# Antibody Fv variants against the KH-like domain of GTPase Der

The target is the KH-like domain of GTPase Der from Clostridium kluyveri.

Target sequence: KQIKTGILNDIIGKIVMMKEPPVVGNKRLKIYYVTQIGTKPPTFVFFVNDSKCIHFSYRRYIENQLRDSFDFTGTGIKLEFRERK

Starting heavy (HC) and light (LC) chains, each numbered sequentially: VH: QVQLVQSGAEVKKPGASVKVSCKASGYNFTNRVLNWMRQAPGQGLEWMGWIFLFDGDPTYADKFQGRVTFTLDTSISTAYMELSRLRSDDTAVYYCARLSVLLYGLDYWGQGTLVTVSS VL: DVVMTQSPLSLPVTLGQPASISCRSSQSFVSKLRRRLLHWYLQKPGQSPQLLIYLISNRFSGVPDRFSGSGSGTDFTLKISRVEAEDVGVYYCMQAGKLPYTFGQGTKLEIK

Folding the sequences together gives this model.
């Protein structure tokens, strides 16, 4: 299933507002925007300040919230993090 | 269907502690944020804080910091709120409520637990 | 803390007549997302609060269309076009734009 980019970014904004990313190596992850680039499996690209400051527990948090919000139960989803220049 | 069922009413003396439970049933307990509110008799609603159910990470309103503790037992889909050093002005109905991420609002509430603090 | 101020606090209404409840926040929010996080709850006698209107103007599932919400900035309004007996209770606005979440004082709607 394909999620409209506006809806996706609204939900990601709420997910981040609910729980801020942890600090990793003196940096806190900033997510500028998200797009969906695939549906089999659903694949989401997060454009961020630094792809190395993604804590594994926060990655799982995002994944769980997306799965719950969009009903991806029983579906593997992929999260990719790319730096924005 | 989502339900939040709280423990029964309690009567406590000043200085004691109370622990209120909130048991969830329905879908995926651990993907939610559970909020705690209270309402003194004849008064409005007051947010006490919340706990992330997936990792047990609590946030407390400043007014309650140091007196309240939120915990959870994911094996039985239950969250707890413990308030210590009780005072007569802690007499209130205590509520748990689930945060909906889509609405960013409290969509399901427990039935409430009356805690009476009297000597 | 964001202070939410409701007016009036007591609202006696004749059945079938309109009712209007005002809610004002002590702060506006810079973020477009945050400033829409304004909800209305109804607490009927002897019950837990129930969600009525979310995100300023959206009716929650099962809420009759005689209920409507509006507002922007710091000023928000809940309207009931024709009050019915089942509408009796205390109405609360709540802001979720900044922690701690805060509620208005409540508006007690009664049939006179």
């Amino acid at each position: 299933k394909q999620i409209k980019t506006g809806i996706l970014n609204d939900i990601i904004g709420k997910i981040v507002m609910m729980k801020e990313p942890p600090v990793v190596g003196n940096k806190r992850l900033k997510i500028y925007y998200v797009t969906q680039i695939g549906t089999k499996p659903p694949t989401f690209v997060f454009f961020v300040n630094d792809s190395k400051c993604i804590h594994f527990s926060y990655r799982r948090y995002i994944e769980n919230q997306l799965r719950d919000s969009f009903d991806f139960t029983g579906t593997g989803i992929k999260l990719e993090f790319r730096e924005r220049k | 269907q989502v339900q939040l069922v709280q423990s029964g009413a309690e009567v406590k003396k000043p200085g004691a502690s109370v622990k209120v439970s909130c048991k969830a049933s329905g879908y995926n307990f651990t993907n939610r944020v559970l909020n705690w509110m209270r309402q003194a008799p004849g008064q409005g609603l007051e947010w006490m804080g919340w706990i992330f159910l997936f990792d047990g990470d609590p946030t407390y309103a400043d007014k309650f910091q140091g007196r309240v503790t939120f915990t959870l037992d994911t094996s039985i889909s239950t969250a707890y709120m413990e308030l210590s050093r009780l005072r007569s002005d802690d007499t209130a109905v205590y509520y748990c409520a689930r945060l909906s991420v889509l609405l960013y609002g409290l969509d399901y509430w427990g039935q409430g637990t009356l805690v009476t603090v009297s000597s | 803390d964001v202070v939410m101020t409701q007016s009036p606090l007591s609202l006696p209404v004749t059945l079938g007549q309109p009712a209007s409840i005002s809610c004002r926040s002590s702060q506006s929010f810079v973020s477009k997302l945050r400033r829409r996080l304004l909800h209305w709850y109804l607490q009927k006698p002897g019950q837990s609060p129930q969600l009525l209107i979310y995100l300023i103007s959206n009716r929650f599932s099962g809420v009759p269309d005689r209920f409507s919400g509006s507002g922007s900035g710091t000023d928000f309004t809940l309207k009931i076009s024709r009050v019915e007996a089942e509408d009796v209770g205390v109405y609360y606005c709540m802001q979720a734009g900044k922690l701690p979440y805060t509620f208005g004082q409540g508006t007690k709607l009664e049939i006179k």

The structures and binding effects below, however plausible, are computed predictions rather than measurements.

## HC L99F

HC Leu99, in CDR-H3, rests against target Met18. For L99F, the model expects binding to rise, and this variant becomes the running best. Phe99 keeps the contact, and HC Val101 now also reaches target Lys14 and Ile15. Aromatic rings pair well with methionine, and this one may help seat the loop.

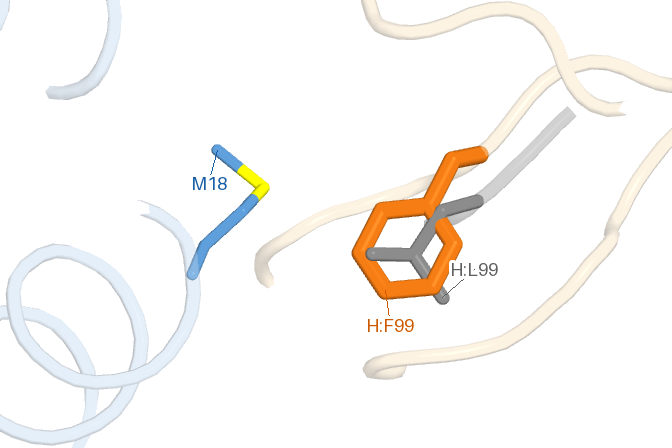
HC L99F, with the old side chain gray, the new one orange and target Met18 blue. The close-ups each come from a single predicted structure, whose polar contacts are dashed; some don't hold up in repeat predictions, and the text doesn't count them.

## HC V101P

HC Val101, in CDR-H3, touches target Ile11, Lys14, Ile15 and Met18 along a helix. Scoring V101P suggests much poorer binding, so valine stays. No reliable pose emerges. Proline restricts the backbone and may distort the loop where it meets the helix.

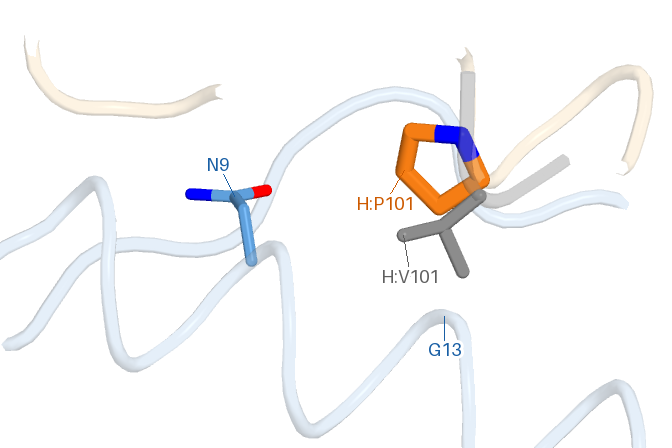
HC V101P with target Asn9 and Gly13, the old binder overlaid on the new pose.

## HC L102E

HC Leu102, in CDR-H3, contacts target Ile11 and makes a backbone hydrogen bond to target Lys14. Per the model, L102E probably impairs recognition severely, and it is dropped. The binder cannot be placed with confidence, perhaps because a carboxylate is costly to bury against isoleucine.

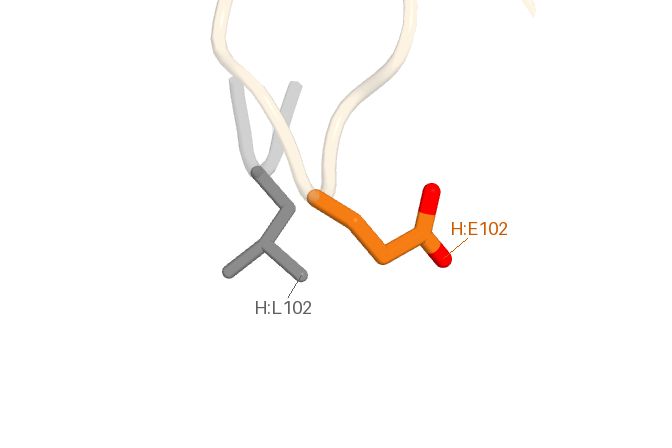
HC L102E, the old binder overlaid on the new pose, with no target residue close enough to draw.

## HC N31R and HC L102E

L102E is now paired with N31R in CDR-H1, where HC Asn31 touches target Asp68 and its backbone hydrogen-bonds to target Gln65. The predicted verdict is a large loss, and neither change is kept. The pose is uncertain. L102E alone could account for this, leaving the arginine's effect unknown.

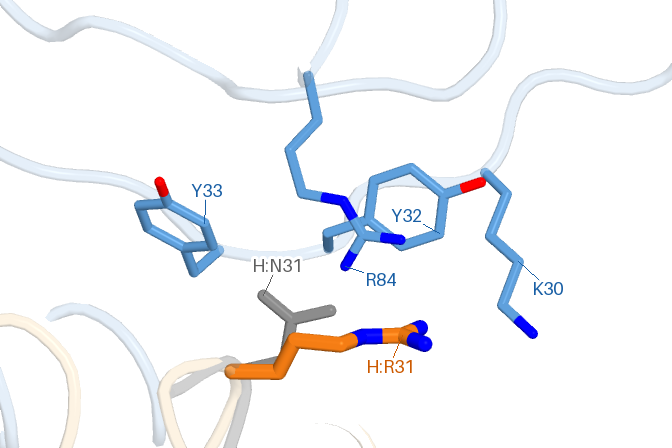
HC N31R with target Lys30, Tyr32, Tyr33 and Arg84, the old binder overlaid on the new pose.

## HC R32Y

HC Arg32, in CDR-H1, lies against target Asp68 in a salt bridge. Versus the running best, R32Y is predicted to bind far worse, so arginine stays. No convincing pose is found. Neutral tyrosine cannot replace the charge pair, which likely anchors this loop.

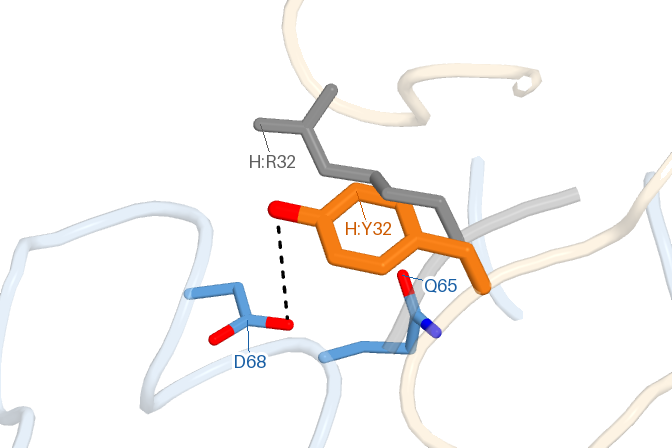
HC R32Y with target Gln65 and Asp68.

## HC D57A and HC L102G

HC Asp57, in CDR-H2, forms a salt bridge with target Lys19, while HC Leu102 meets target Ile11 and Lys14. The computed consequence of D57A with L102G is a large loss in complex formation, and both are discarded. Placement is unreliable. The missing charge, the missing hydrophobic side chain or a floppier CDR-H3 could each contribute.

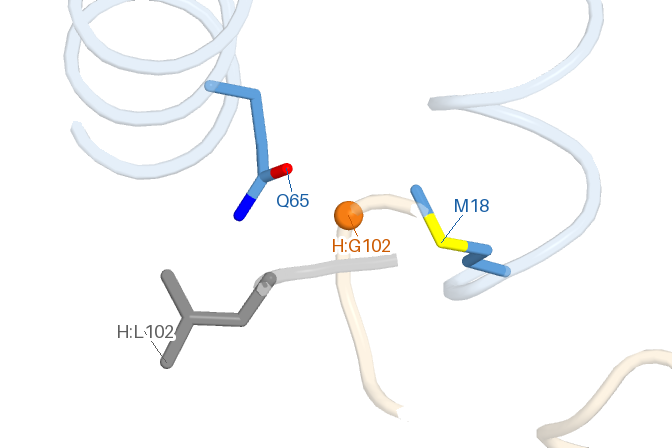
HC L102G with target Met18 and Gln65, the old binder overlaid on the new pose.

## LC Y101F

LC Tyr101, in CDR-L3, makes no lasting target contact. For Y101F, the model expects binding to rise, and the change joins the running best. Phe101 also stays off the target, but HC Leu102 gains contact with target Ser69. Removing the hydroxyl may act indirectly, by adjusting how CDR-H3 sits.

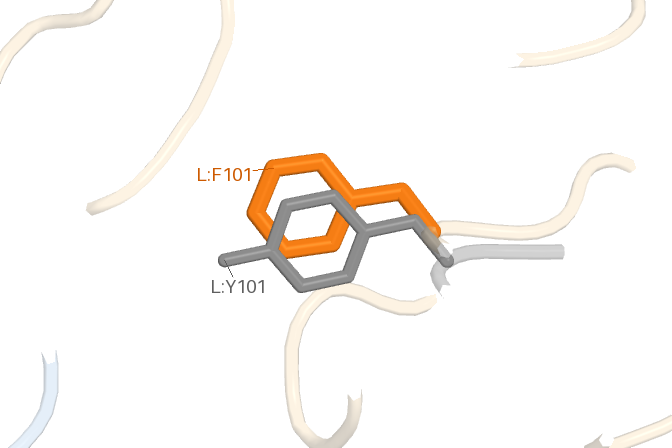
LC Y101F, with no target residue close enough to draw.

## LC V30R and LC G97A

Neither LC Val30 in CDR-L1 nor LC Gly97 in CDR-L3 consistently touches the target. Scoring V30R with G97A suggests slightly better binding, and both carry forward. The new residues make no steady contact either, so the contacts do not explain the gain, and neither change can take the credit alone.

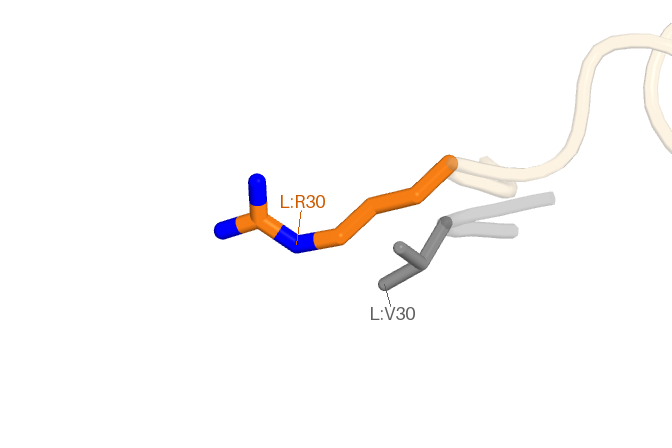
LC V30R, with no target residue close enough to draw.

## LC R34W

LC Arg34, in CDR-L1, leans on target Met17. Per the model, R34W probably impairs recognition greatly, so arginine remains. Trp34 still touches Met17, but the hydrogen bond from HC Asn31 to target Gln65 disappears, HC Val33 leaves target Met18, and HC Val101 leaves target Ile11. The rigid, bulky indole may shift the whole binder.

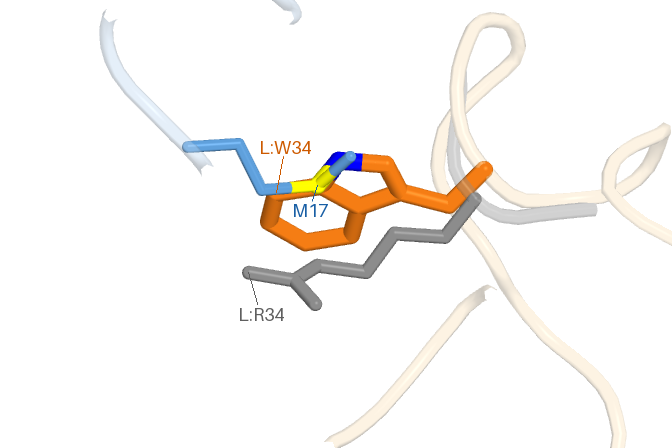
LC R34W with target Met17.

## HC F99L and LC A97G

F99L and A97G restore starting residues at HC Phe99, which touches target Met18, and LC Ala97, which has no stable contact. The predicted verdict is roughly neutral, and the running best stands. Leu99 only grazes Met18, and packing is lost between HC Arg32 and target Asp68, HC Trp50 and target Met18, and HC Phe54 and target Arg60. The contacts do not explain the tie; phenylalanine's earlier advantage may depend on the surrounding sequence.

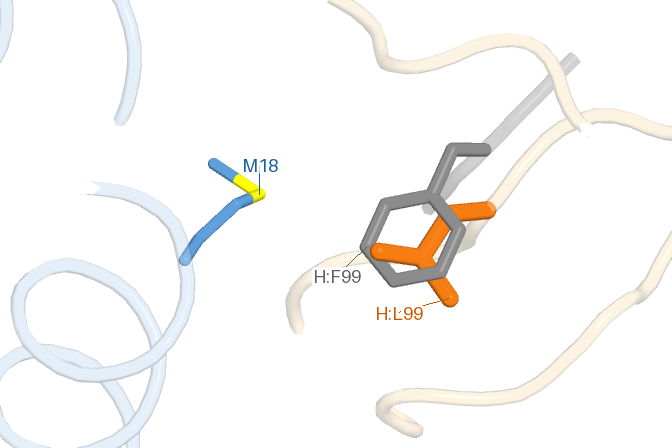
HC F99L with target Met18.

## LC L33I

LC Leu33, in CDR-L1, covers target Gly13, Lys14 and Met17. Versus the running best, L33I is expected to bind about equally well and is not adopted. Ile33 covers the same patch, which may be enough, although HC Asn31 loses its bond to target Gln65, HC Val101 leaves target Lys14, and LC Leu37 leaves target Met17.

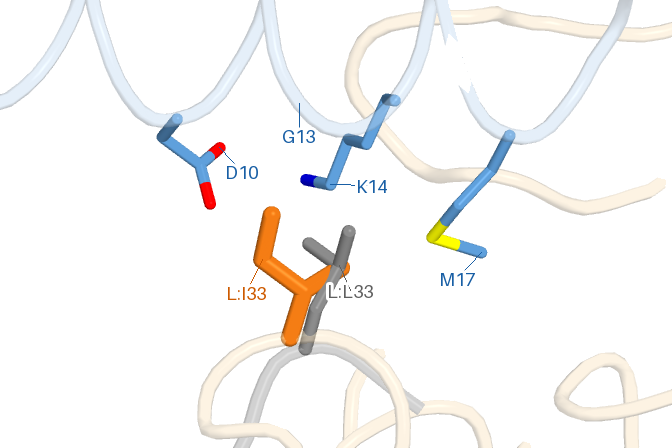
LC L33I with target Asp10, Gly13, Lys14 and Met17.

## HC L34I

HC Leu34, in CDR-H1, has no persistent target contact. L34I makes little computed difference to complex formation, so leucine stays. Ile34 likewise stays clear. HC Phe54 trades target Arg60 for Lys19 and Tyr61, while HC Phe52 loses target Tyr61 and HC Val33 loses target Met18. These shifts may cancel out.

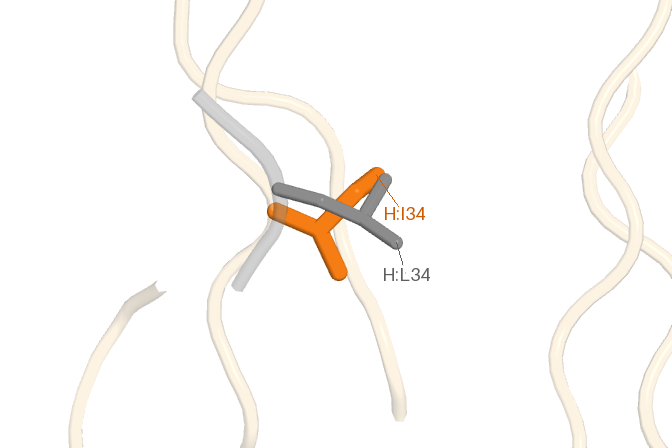
HC L34I, with no target residue close enough to draw.

## LC L37I

LC Leu37, in CDR-L1, sits against target Met17. For L37I, the model expects binding to hold, and the running best is unchanged. Ile37 keeps the contact, though HC Phe54 loses target Arg60. Either aliphatic shape seems to suit the methionine.

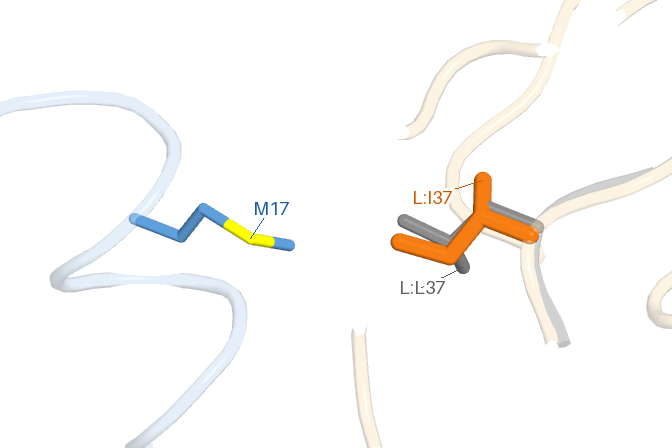
LC L37I with target Met17.

## HC N31G

HC Asn31 touches target Asp68 and bonds through its backbone to target Gln65. Scoring N31G suggests essentially unchanged binding, and it is not kept. Gly31 only brushes both residues. HC Phe54 exchanges target Arg60 and Asn64 for Tyr61, and HC Val33 loses target Met18. The asparagine's contacts appear dispensable.

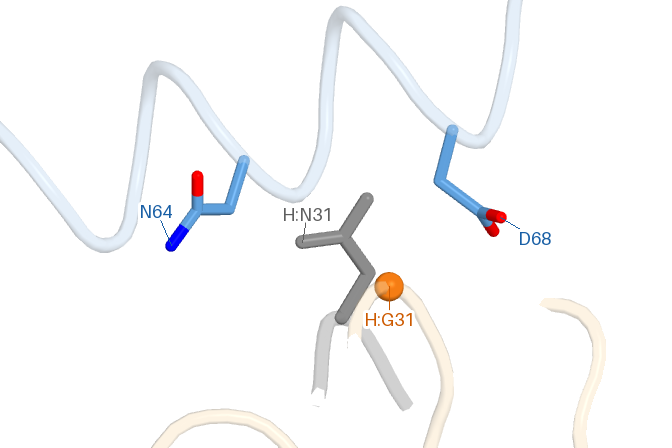
HC N31G with target Asn64 and Asp68.

## HC F54Y and HC Y104Q

HC Phe54, in CDR-H2, contacts target Arg60 and Asn64. HC Tyr104, in CDR-H3, lies across target Lys14, Met17 and Met18 and hydrogen-bonds to the Met18 backbone. Per the model, F54Y with Y104Q probably impairs recognition severely, and both are dropped. No dependable pose results. Losing the Tyr104 ring is a plausible cause, but neither change is tested alone.

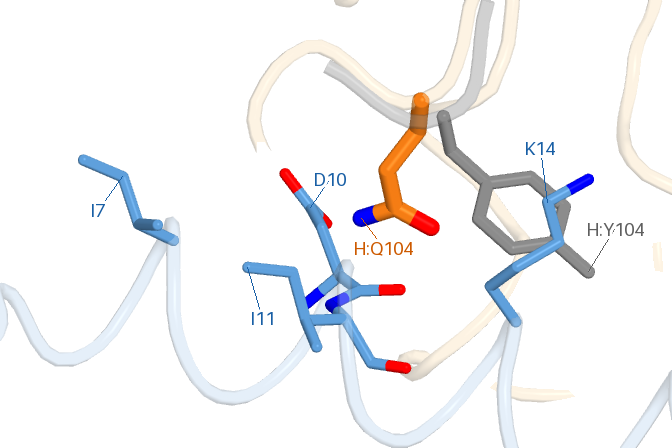
HC Y104Q with target Ile7, Asp10, Ile11 and Lys14, the old binder overlaid on the new pose.

## HC V101P and LC R34G

HC Val101 meets target Ile11, Lys14, Ile15 and Met18, and LC Arg34 meets target Met17. For V101P with R34G, the predicted verdict is a large loss, and neither is retained. The pose is doubtful. Proline alone could explain this, so the glycine's effect is unresolved.

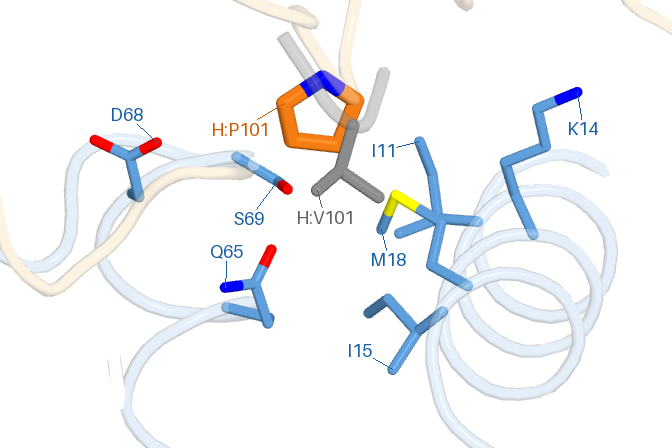
HC V101P with target Ile11, Lys14, Ile15, Met18, Gln65, Asp68 and Ser69.

## LC L33M

LC Leu33 rests on target Gly13, Lys14 and Met17. Versus the running best, L33M is predicted to bind about as well, so leucine stays. Met33 keeps these contacts, while HC Tyr104 loses its packing and hydrogen bond with target Met18, and LC Leu37 loses target Met17. The position seems to accept hydrophobic side chains of similar size.

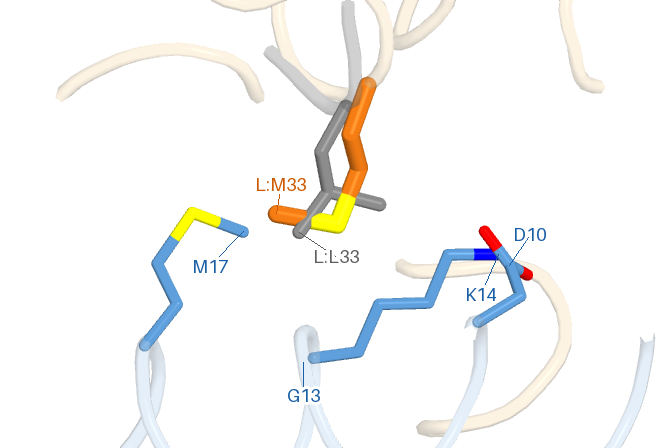
LC L33M with target Asp10, Gly13, Lys14 and Met17.

## The design with HC L99F and LC V30R, G97A and Y101F

The overall best carries these changes and is predicted to bind far better than the start, with moderate confidence in its modelled interface.

Final sequences: VH: QVQLVQSGAEVKKPGASVKVSCKASGYNFTNRVLNWMRQAPGQGLEWMGWIFLFDGDPTYADKFQGRVTFTLDTSISTAYMELSRLRSDDTAVYYCARFSVLLYGLDYWGQGTLVTVSS VL: DVVMTQSPLSLPVTLGQPASISCRSSQSFRSKLRRRLLHWYLQKPGQSPQLLIYLISNRFSGVPDRFSGSGSGTDFTLKISRVEAEDVGVYYCMQAAKLPFTFGQGTKLEIK

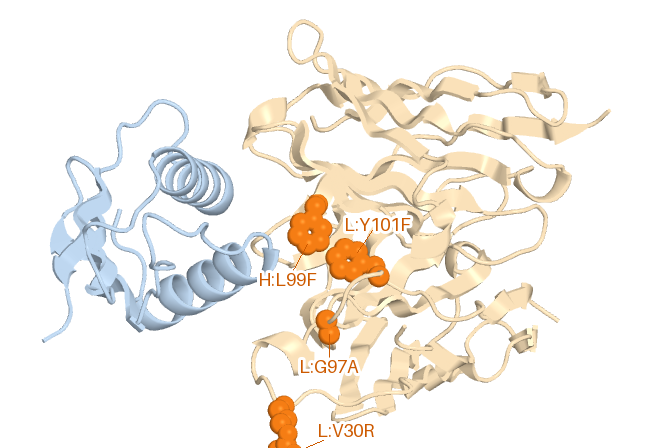
The final complex, with the target pale blue, the binder pale orange and side chains that differ from the start as orange spheres.

The predictions favor hydrophobic cover for the target helix bearing Ile11, Ile15, Met17 and Met18. CDR-H3 supplies much of it through aliphatic HC Val101 and Leu102 and aromatic HC Tyr104. HC Trp50, Phe52 and Phe99 add rings around target Met18, though the benefit of Phe99 may depend on context. Near target Met17, LC position 33 accepts leucine, isoleucine or methionine, and LC position 37 leucine or isoleucine. Away from the target, LC position 101 favors phenylalanine over tyrosine.

The predictions also favor positively charged HC Arg32 opposite target Asp68. HC Asp57 pairs with target Lys19, though its separate value is untested. They argue against proline at HC 101, glutamate at HC 102, tyrosine at HC 32 and tryptophan at LC 34, and against the HC pairs D57A with L102G and F54Y with Y104Q.